# Designing a minibinder for a Paenibacillus cytoplasmic protein

The target is a cytoplasmic protein from Paenibacillus, or possibly one domain of it. Its site combines helices with loops rich in polar residues.

Target sequence: MDADDAPSAFKQTKFASSYEARLHQTPSPNNKTVGFEGQRGETKCILKPPPDPELKKILDEAGINGINYKIGVPDFSPVAKAELEIDHMVGGVGSNGTKARTANFKQADIKFAEQLNNSPELASQFGLTPGKIKAGDIADVREELKLTWHELNDGKTIQLVPSEINSKFGHLGGVGEINAGAFEPGGFADN

The binder has 64 residues and meets the site with two helices and their connecting loop.

Starting design: QPFRSDAGMSPAEQAENRRRLLRALNEEFGVNPDERASVENDDLLEALEFMRARFGDRAARLRQ

The two are predicted to dock like this:
């Protein structure tokens, strides 16, 4: 896949994180569930035998056999159920990281509810009736369908992806990217 | 306290090792535990060791 046709996950991202920081968050050669077809972090990551049944089902339904990585970043777009931008993606560590995740997901739930209220066909795909969809309904749907918001490394885009895909295909995501900016020389953690 | 590979651990020890690894990654570096819920412990260990080596002192200031 050429860079010119690259999915949004790879396009135009100016990384605060180092390549090594992202690489060491990807599945290692010793991972028993998934492995890269070639160079770690730069190729398709596929299921190791015997294939995890839940991962295989998700990938088969999407018509793919693995998740493409480039520059240490996965592209979950083929399995994503939604994609949008949030205005104030935030990071943090410990309890502040939990608050940040909650705040990011609430922003996404609010915006996605608005999208579904304006798109009857999309709303029906989630079993929802447009016009009265609220953020809480989106949160309930995420829990029921085992979906999670994946913050992209551009610090603004967020994708709704299967939770098992998001967790099994290891990565440094958008919150990690924001935190990495604070850690690097010249960041606000640098004194 | 140091972390080590899962090798030779019982299932109960592996589960506790996992909890400690996820907690450290989240508390020290803001790595979302939900994003790592199914990541294998040896991968979590690699990630934590790298982050501590590269960013440990700087990340401690963020926890203030």
């Amino acid at each position: 896949m050429d860079a010119d046709d690259a999915p949004s996950a790879f396009k135009q991202t100016k990384f605060a994180s180092s390549y090594e920081a992202r690489l060491h968050q990807t599945p290692s050669p010793n991972n028993k569930t998934v492995g890269f077809e070639g160079q770690r972090g730069e190729t398709k990551c596929i299921l190791k035998p015997p294939p995890d049944p839940e991962l295989k089902k998700i990938l088969d339904e999407a018509g793919i056999n693995g998740i493409n990585y480039k520059i240490g970043v996965p592209d979950f777009s083929p399995v994503a159920k939604a994609e949008l931008e949030i205005d104030h993606m935030v990071g943090g560590v410990g309890s502040n990281g939990t608050k940040a995740r909650t705040a990011n997901f609430k922003q996404a739930d609010i915006k996605f509810a608005e999208q579904l209220n304006n798109s009857p066909e999309l709303a029906s795909q989630f079993g929802l009736t447009p016009g009265k969809i609220k953020a809480g309904d989106i949160a309930d749907v995420r829990e029921e369908l085992k979906l999670t918001w994946h913050e992209l490394n551009d610090g603004k885009t967020i994708q709704l992806v299967p939770s098992e895909i998001n967790s099994k295909f290891g990565h440094l995501g958008g919150v990690g990217e924001i935190n990495a900016g604070a850690f690097e020389p010249g960041g606000f953690a640098d004194n | 306290q140091p972390f080590r590979s899962d090798a030779g651990m019982s299932p109960a020890e592996q589960a506790e090792n996992r909890r400690r690894l996820l907690r450290a990654l989240n508390e020290e570096f803001g790595v979302n535990p939900d994003e790592r819920a199914s990541v294998e412990n040896d991968d979590l260990l690699e990630a934590l060791e790298f982050m501590r080596a590269r960013f440990g002192d700087r990340a401690a200031r963020l926890r203030q």

All structures and outcomes here are computed predictions, not measurements, and real binding may differ.

## Round 1

Binder loop residue Glu40 rests against target Asn31 and Lys32 and hydrogen-bonds to Lys32 and Thr33. What does Glu40Phe do?

Result: The variant is inferior by the score to the start, which remains the running best. No reliable complex is predicted, perhaps because phenylalanine cannot make glutamate's hydrogen bonds.

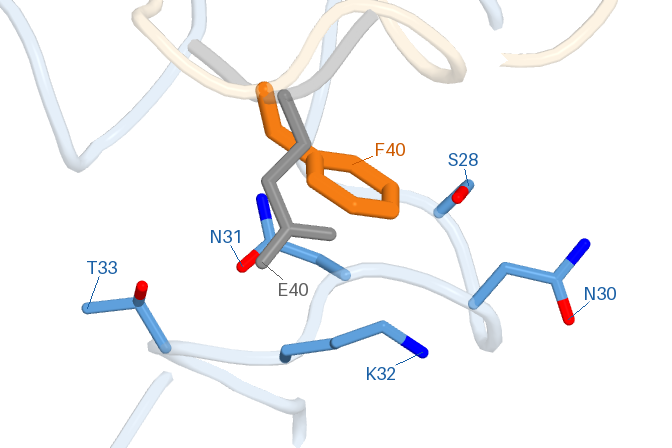
Glu40Phe, with the old side chain gray, the new one orange, and target residues including Asn31, Lys32 and Thr33 blue. In every panel, a dashed line is a polar contact in that particular model; a bond that most other predictions lack is treated as absent in the text.

## Round 2

In binder helix 2, Asp43 hydrogen-bonds to target Ser28 and Asn31, Phe50 covers target Glu20, Ala21 and His24, and Arg58 bonds to target Phe183's backbone. How do Asp43Asn, Phe50Pro and Arg58Glu fare?

Result: They score as inferior, and the binder's placement is uncertain. Proline may disrupt the helix, though its effect is not isolated.

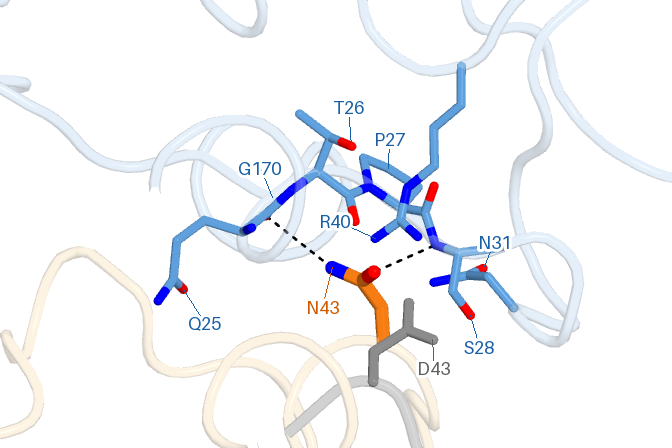
Asp43Asn near target Ser28, Asn31 and Arg40.

## Round 3

Binder Glu35 lies near the like-charged target Glu151, Glu40 holds the target's Asn31 loop, and Arg54 forms a salt bridge with target Glu184. What follows from Glu35Ser, Glu40Arg and Arg54Ser?

Result: By the score, the trio is inferior. No dependable complex emerges; losing polar partners may outweigh any relief from repulsion.

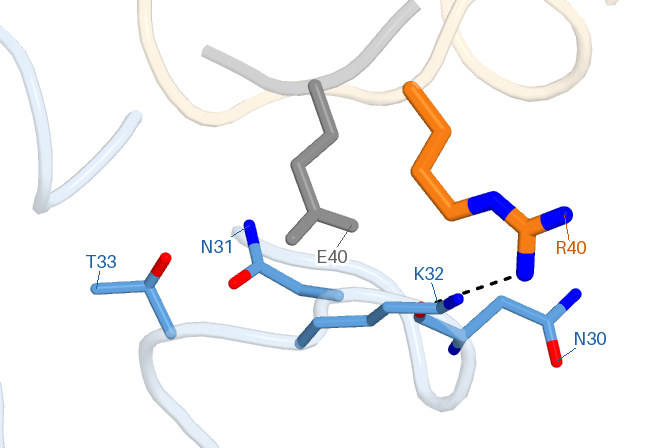
Glu40Arg beside target Asn31, Lys32 and Thr33.

## Round 4

Arg61, in binder helix 2, only grazes target Asp190 and Asn191. How does Arg61Trp compare?

Result: Tryptophan is inferior by the score and leaves the binding mode unresolved. Arginine's sparse contacts do not explain this.

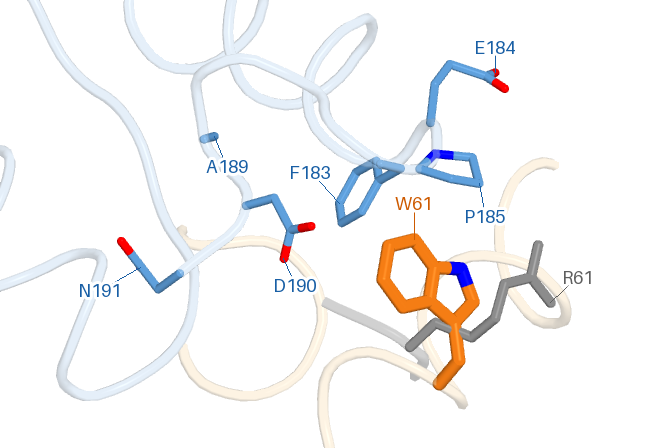
Arg61Trp near target Asp190 and Asn191.

## Round 5

Glu46, in binder helix 2, hydrogen-bonds to target His24 and pairs with target Arg40. What happens with Glu46Asp?

Result: The score marks it inferior, and no clear placement is found. Aspartate keeps the charge but may be too short to reach these partners.

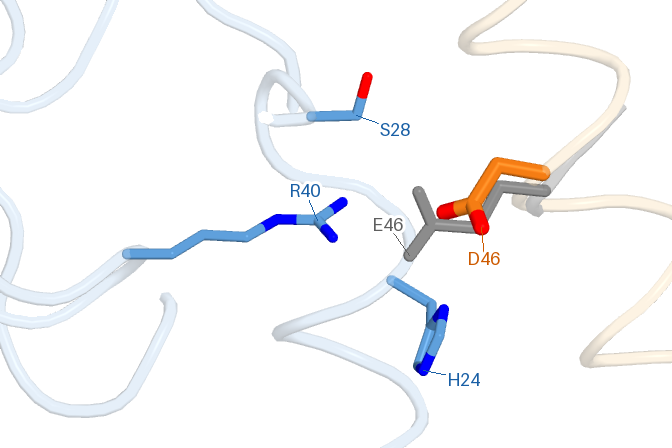
Glu46Asp with target His24, Ser28 and Arg40.

## Round 6

Binder Arg58 hydrogen-bonds to the backbone of target Phe183. What is the effect of Arg58Leu?

Result: The two are about level by the score, so the start remains the running best. Leucine lies against target Phe183, perhaps trading a hydrogen bond for a comparable nonpolar contact.

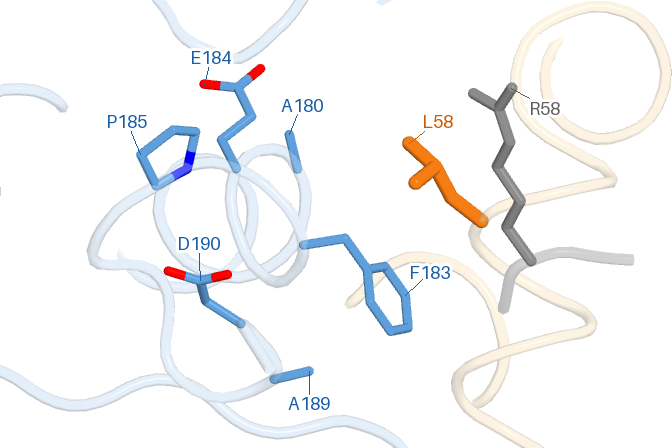
Arg58Leu beside target Phe183 and Glu184.

## Round 7

Binder Glu40 touches target Asn31, Lys32 and Thr33. How does the flexible side chain of Glu40Met fare?

Result: Methionine proves inferior by the score, with no trustworthy complex. As with phenylalanine, lost polar bonding is a plausible cause.

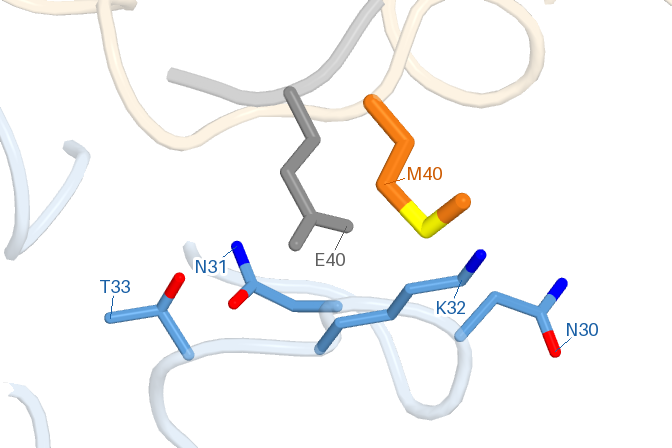
Glu40Met near target Asn31, Lys32 and Thr33.

## Round 8

Glu16, in binder helix 1, has no stable target contact. In helix 2, Ala47 brushes target His24 and Gln25, and Phe55 leans on target Phe183. What do Glu16Arg, Ala47Leu and Phe55Tyr do?

Result: Far superior by the score, this design becomes the running best. Leu47 nestles against target Ala21, His24 and Gln25, Tyr55 skims target Ala16, Ser18 and Ala180, and Arg16 has no steady partner. The backbone of binder Asp34 gains a hydrogen bond to target Ser167. Leucine filling space is a likely contributor, but no replacement is tested alone.

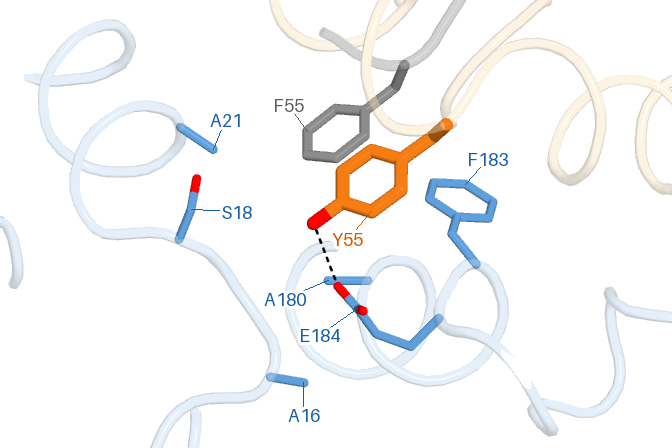
Phe55Tyr among target Ser18, Ala180 and Phe183.

## Round 9

In the binder loop, Ala37 and Ser38 pair backbones with target Ser167 and Ser28, respectively. Ser38 also hydrogen-bonds to the target backbone at Lys168 and Gly170. What comes of Ala37Gln with Ser38Gly?

Result: The pair scores as inferior to the running best. Gln37 contacts target Ser167 and Lys168, while Gly38 hardly reaches target Asn31. Losing serine's hydroxyl probably loosens the loop.

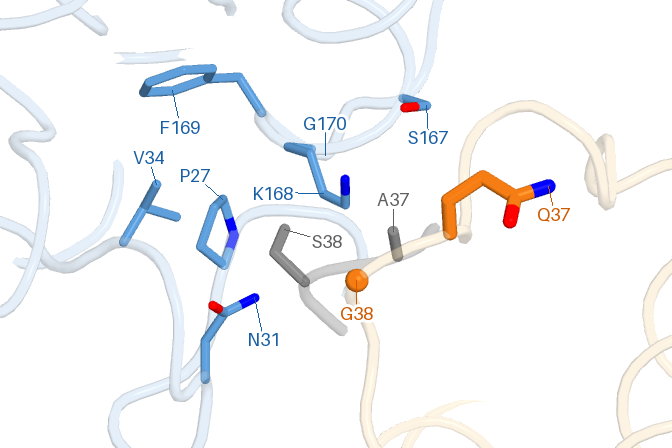
Ser38Gly and Ala37Gln near target Asn31, Ser167 and Lys168.

## Round 10

Binder loop residue Gly30 hydrogen-bonds through its backbone to target Arg101, and Arg61 now lacks a steady partner. How do Gly30Pro and Arg61Met compare?

Result: They are far inferior by the score, and the binder cannot be placed reliably. Proline may forbid a turn that glycine allows, although Arg61Met could contribute.

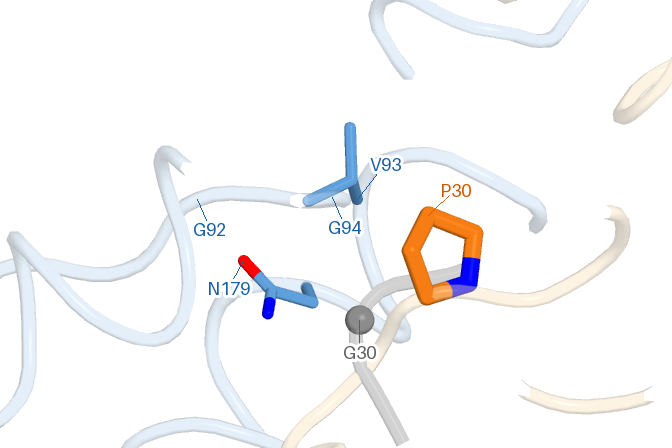
Gly30Pro near target Val93, Gly94 and Asn179.

## Round 11

Binder loop residue Arg36 hydrogen-bonds to target Gln25 and the His171 backbone, while Arg58 now just grazes target Glu184. What do Arg36Leu and Arg58Tyr bring?

Result: The score rates the pair superior, and both carry forward. Leu36 rests on target Gln25, and Tyr58 spreads over target Asn179, Ala180 and Gly181. The added packing may outweigh the lost hydrogen bonds, but the credit cannot be divided.

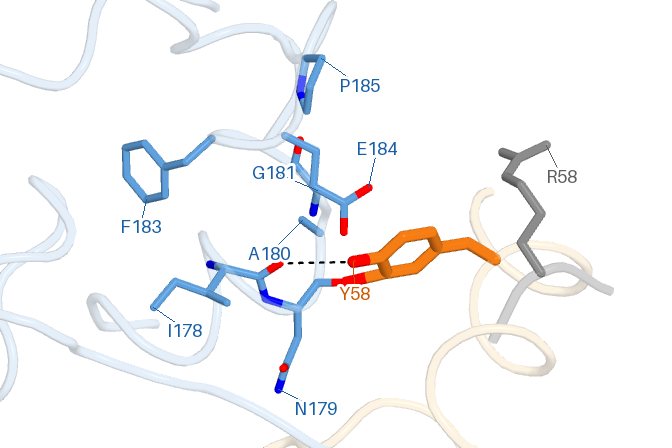
Arg58Tyr beside target Asn179, Ala180 and Gly181.

## Round 12

Binder Glu35 touches target His171 near Glu151. Binder Glu40 contacts target Asn30 and hydrogen-bonds to Ser28 and Asn31. What happens with Glu35Tyr and Glu40Tyr?

Result: This design is inferior by the score. Tyr35 hydrogen-bonds to target Glu151 and Tyr40 to target Lys32's backbone, but binder Asp34 releases target Ser167. The bulky rings may unsettle the loop.

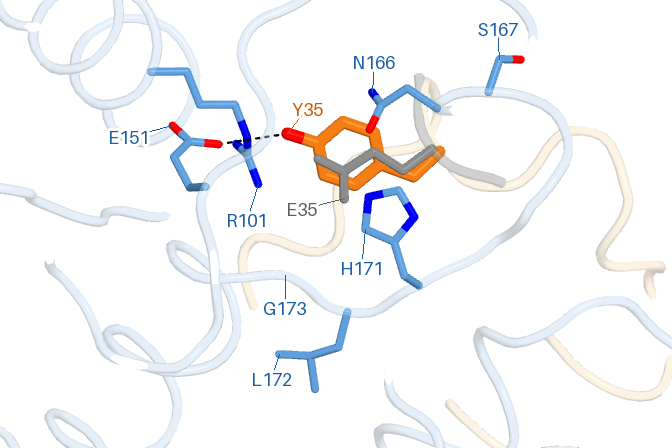
Glu35Tyr with target Glu151, Asn166 and His171.

## Round 13

Binder Leu36 sits against target Gln25. What does Leu36Met change?

Result: Methionine is superior by the score and joins the running best. It keeps that contact, while binder Glu35 gains a hydrogen bond to target His171. An unbranched, uncharged chain may let the loop settle more comfortably.

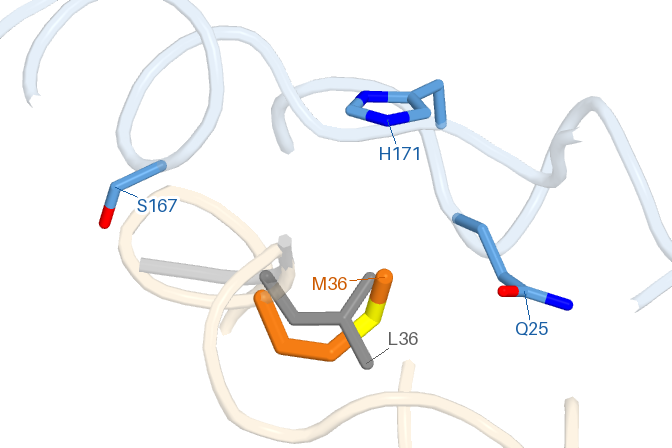
Leu36Met with target Gln25, Ser167 and His171.

## Round 14

Binder Glu35 bonds to target His171, Val39 touches target Gln25, and Asp43 engages target His24, Ser28 and Arg40. How do Glu35Asn, Val39Asn and Asp43Glu fare?

Result: By the score they are far inferior, and the binder shifts. Asn35 bonds to target Asn166 and His171, but Asn39 leaves target Gln25 and Glu43 lacks the salt bridge to target Arg40. Those losses probably dominate.

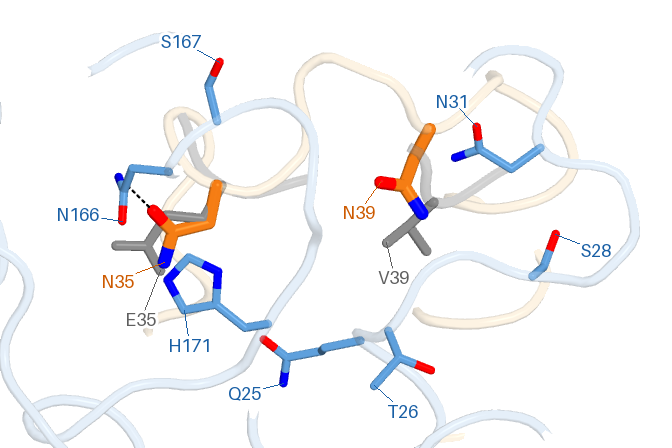
Glu35Asn and Val39Asn near target Gln25, Asn166 and His171.

## Round 15

Binder Glu35 meets target His171, Glu40 holds target Ser28, Asn30 and Asn31, and Leu47 covers target Ala21, His24 and Gln25. What follows from Glu35Asp, Glu40Asn and Leu47Ile?

Result: The combination scores as far inferior. Asp35 bonds to target Asn166 instead, Asn40 merely brushes target Asn30, and Ile47 misses target Ala21. Reach and branching appear to matter even among similar residues.

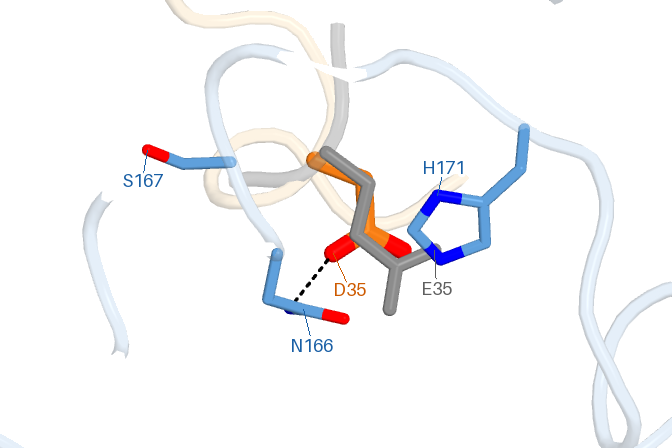
Glu35Asp with target Asn166, Ser167 and His171.

## Round 16

Binder Ala37 and Ser38 both lie against target Lys168, and Glu40 hydrogen-bonds to target Asn31. What do Ala37Glu, Ser38Gly and Glu40Ser do?

Result: They leave the design far inferior by the score. Glu37 forms a salt bridge with target Lys168, and Gly38 and Ser40 still bond to target Ser28. The new charge pair apparently cannot offset the lost side-chain contacts at binder positions 38 and 40.

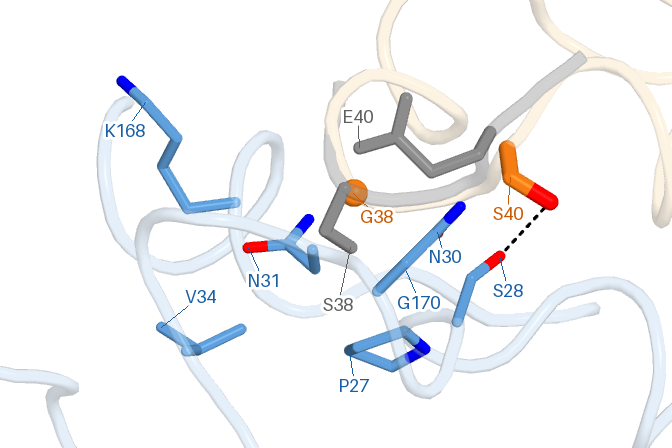
Ser38Gly and Glu40Ser among target Ser28, Asn31, Lys168 and Gly170.

## Round 17

Glu27, in binder helix 1, skims target Val93 and Gly94. In the loop, Asn32 touches target Arg101 and Val39 touches target Gln25. How do Glu27Asp, Asn32Thr and Val39Ala compare?

Result: The score places them as inferior. Asp27 and Thr32 keep similar contacts, but Ala39 loses target Gln25 and the binder moves. Alanine may be too small to brace the loop.

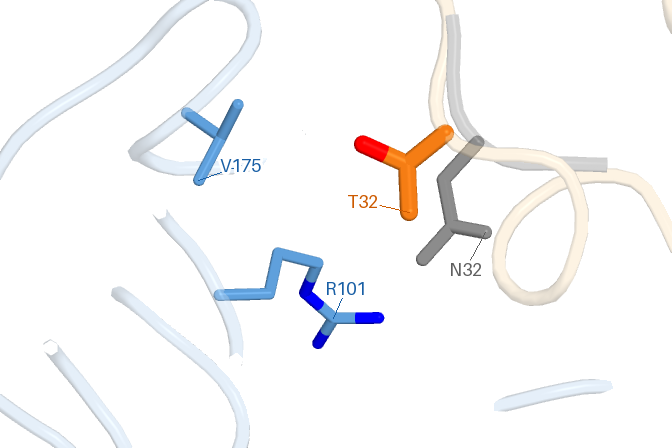
Asn32Thr beside target Arg101 and Val175.

## What this target wants

The overall best comes from round 13 and is far superior to the start by the score, with a confidently predicted interface. It carries Glu16Arg, Arg36Met, Ala47Leu, Phe55Tyr and Arg58Tyr.

Final design: QPFRSDAGMSPAEQARNRRRLLRALNEEFGVNPDEMASVENDDLLELLEFMRARYGDYAARLRQ

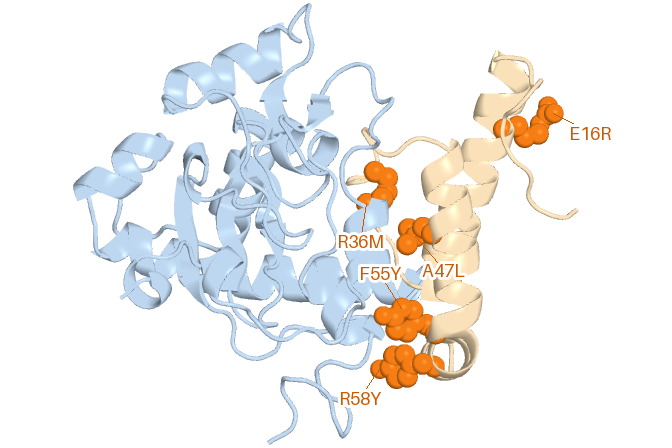
The final complex, with the target pale blue, the binder pale orange, and side chains that differ from the start as orange spheres.

The predictions favor a binder loop that bridges the target's Ser28 and Ser167 regions through hydrogen bonds, many involving backbone. It uses a small Ala37, the hydroxyl of Ser38, and long acidic side chains at 35 and 40. The bond from binder Asp34 to target Ser167 disappears in every inferior variant that still yields a clear complex.

Around this polar center, the predictions favor nonpolar packing: binder Met36 and Val39 on target Gln25, and binder Leu47 and Phe50 along the target helix bearing Ala21. Binder Tyr58 covers target Asn179 and Ala180, Tyr55 bonds to target Ser18's backbone, and the short acid Asp43 pairs with target Arg40. Among the gains, only methionine over leucine at 36 is isolated.

The predictions disfavor nonpolar residues at binder position 40, a shorter acid at 46 and tryptophan at 61. With less certainty, because the replacements come in groups, they also disfavor proline at 30 or 50, glycine at 38, and small or polar residues at 39.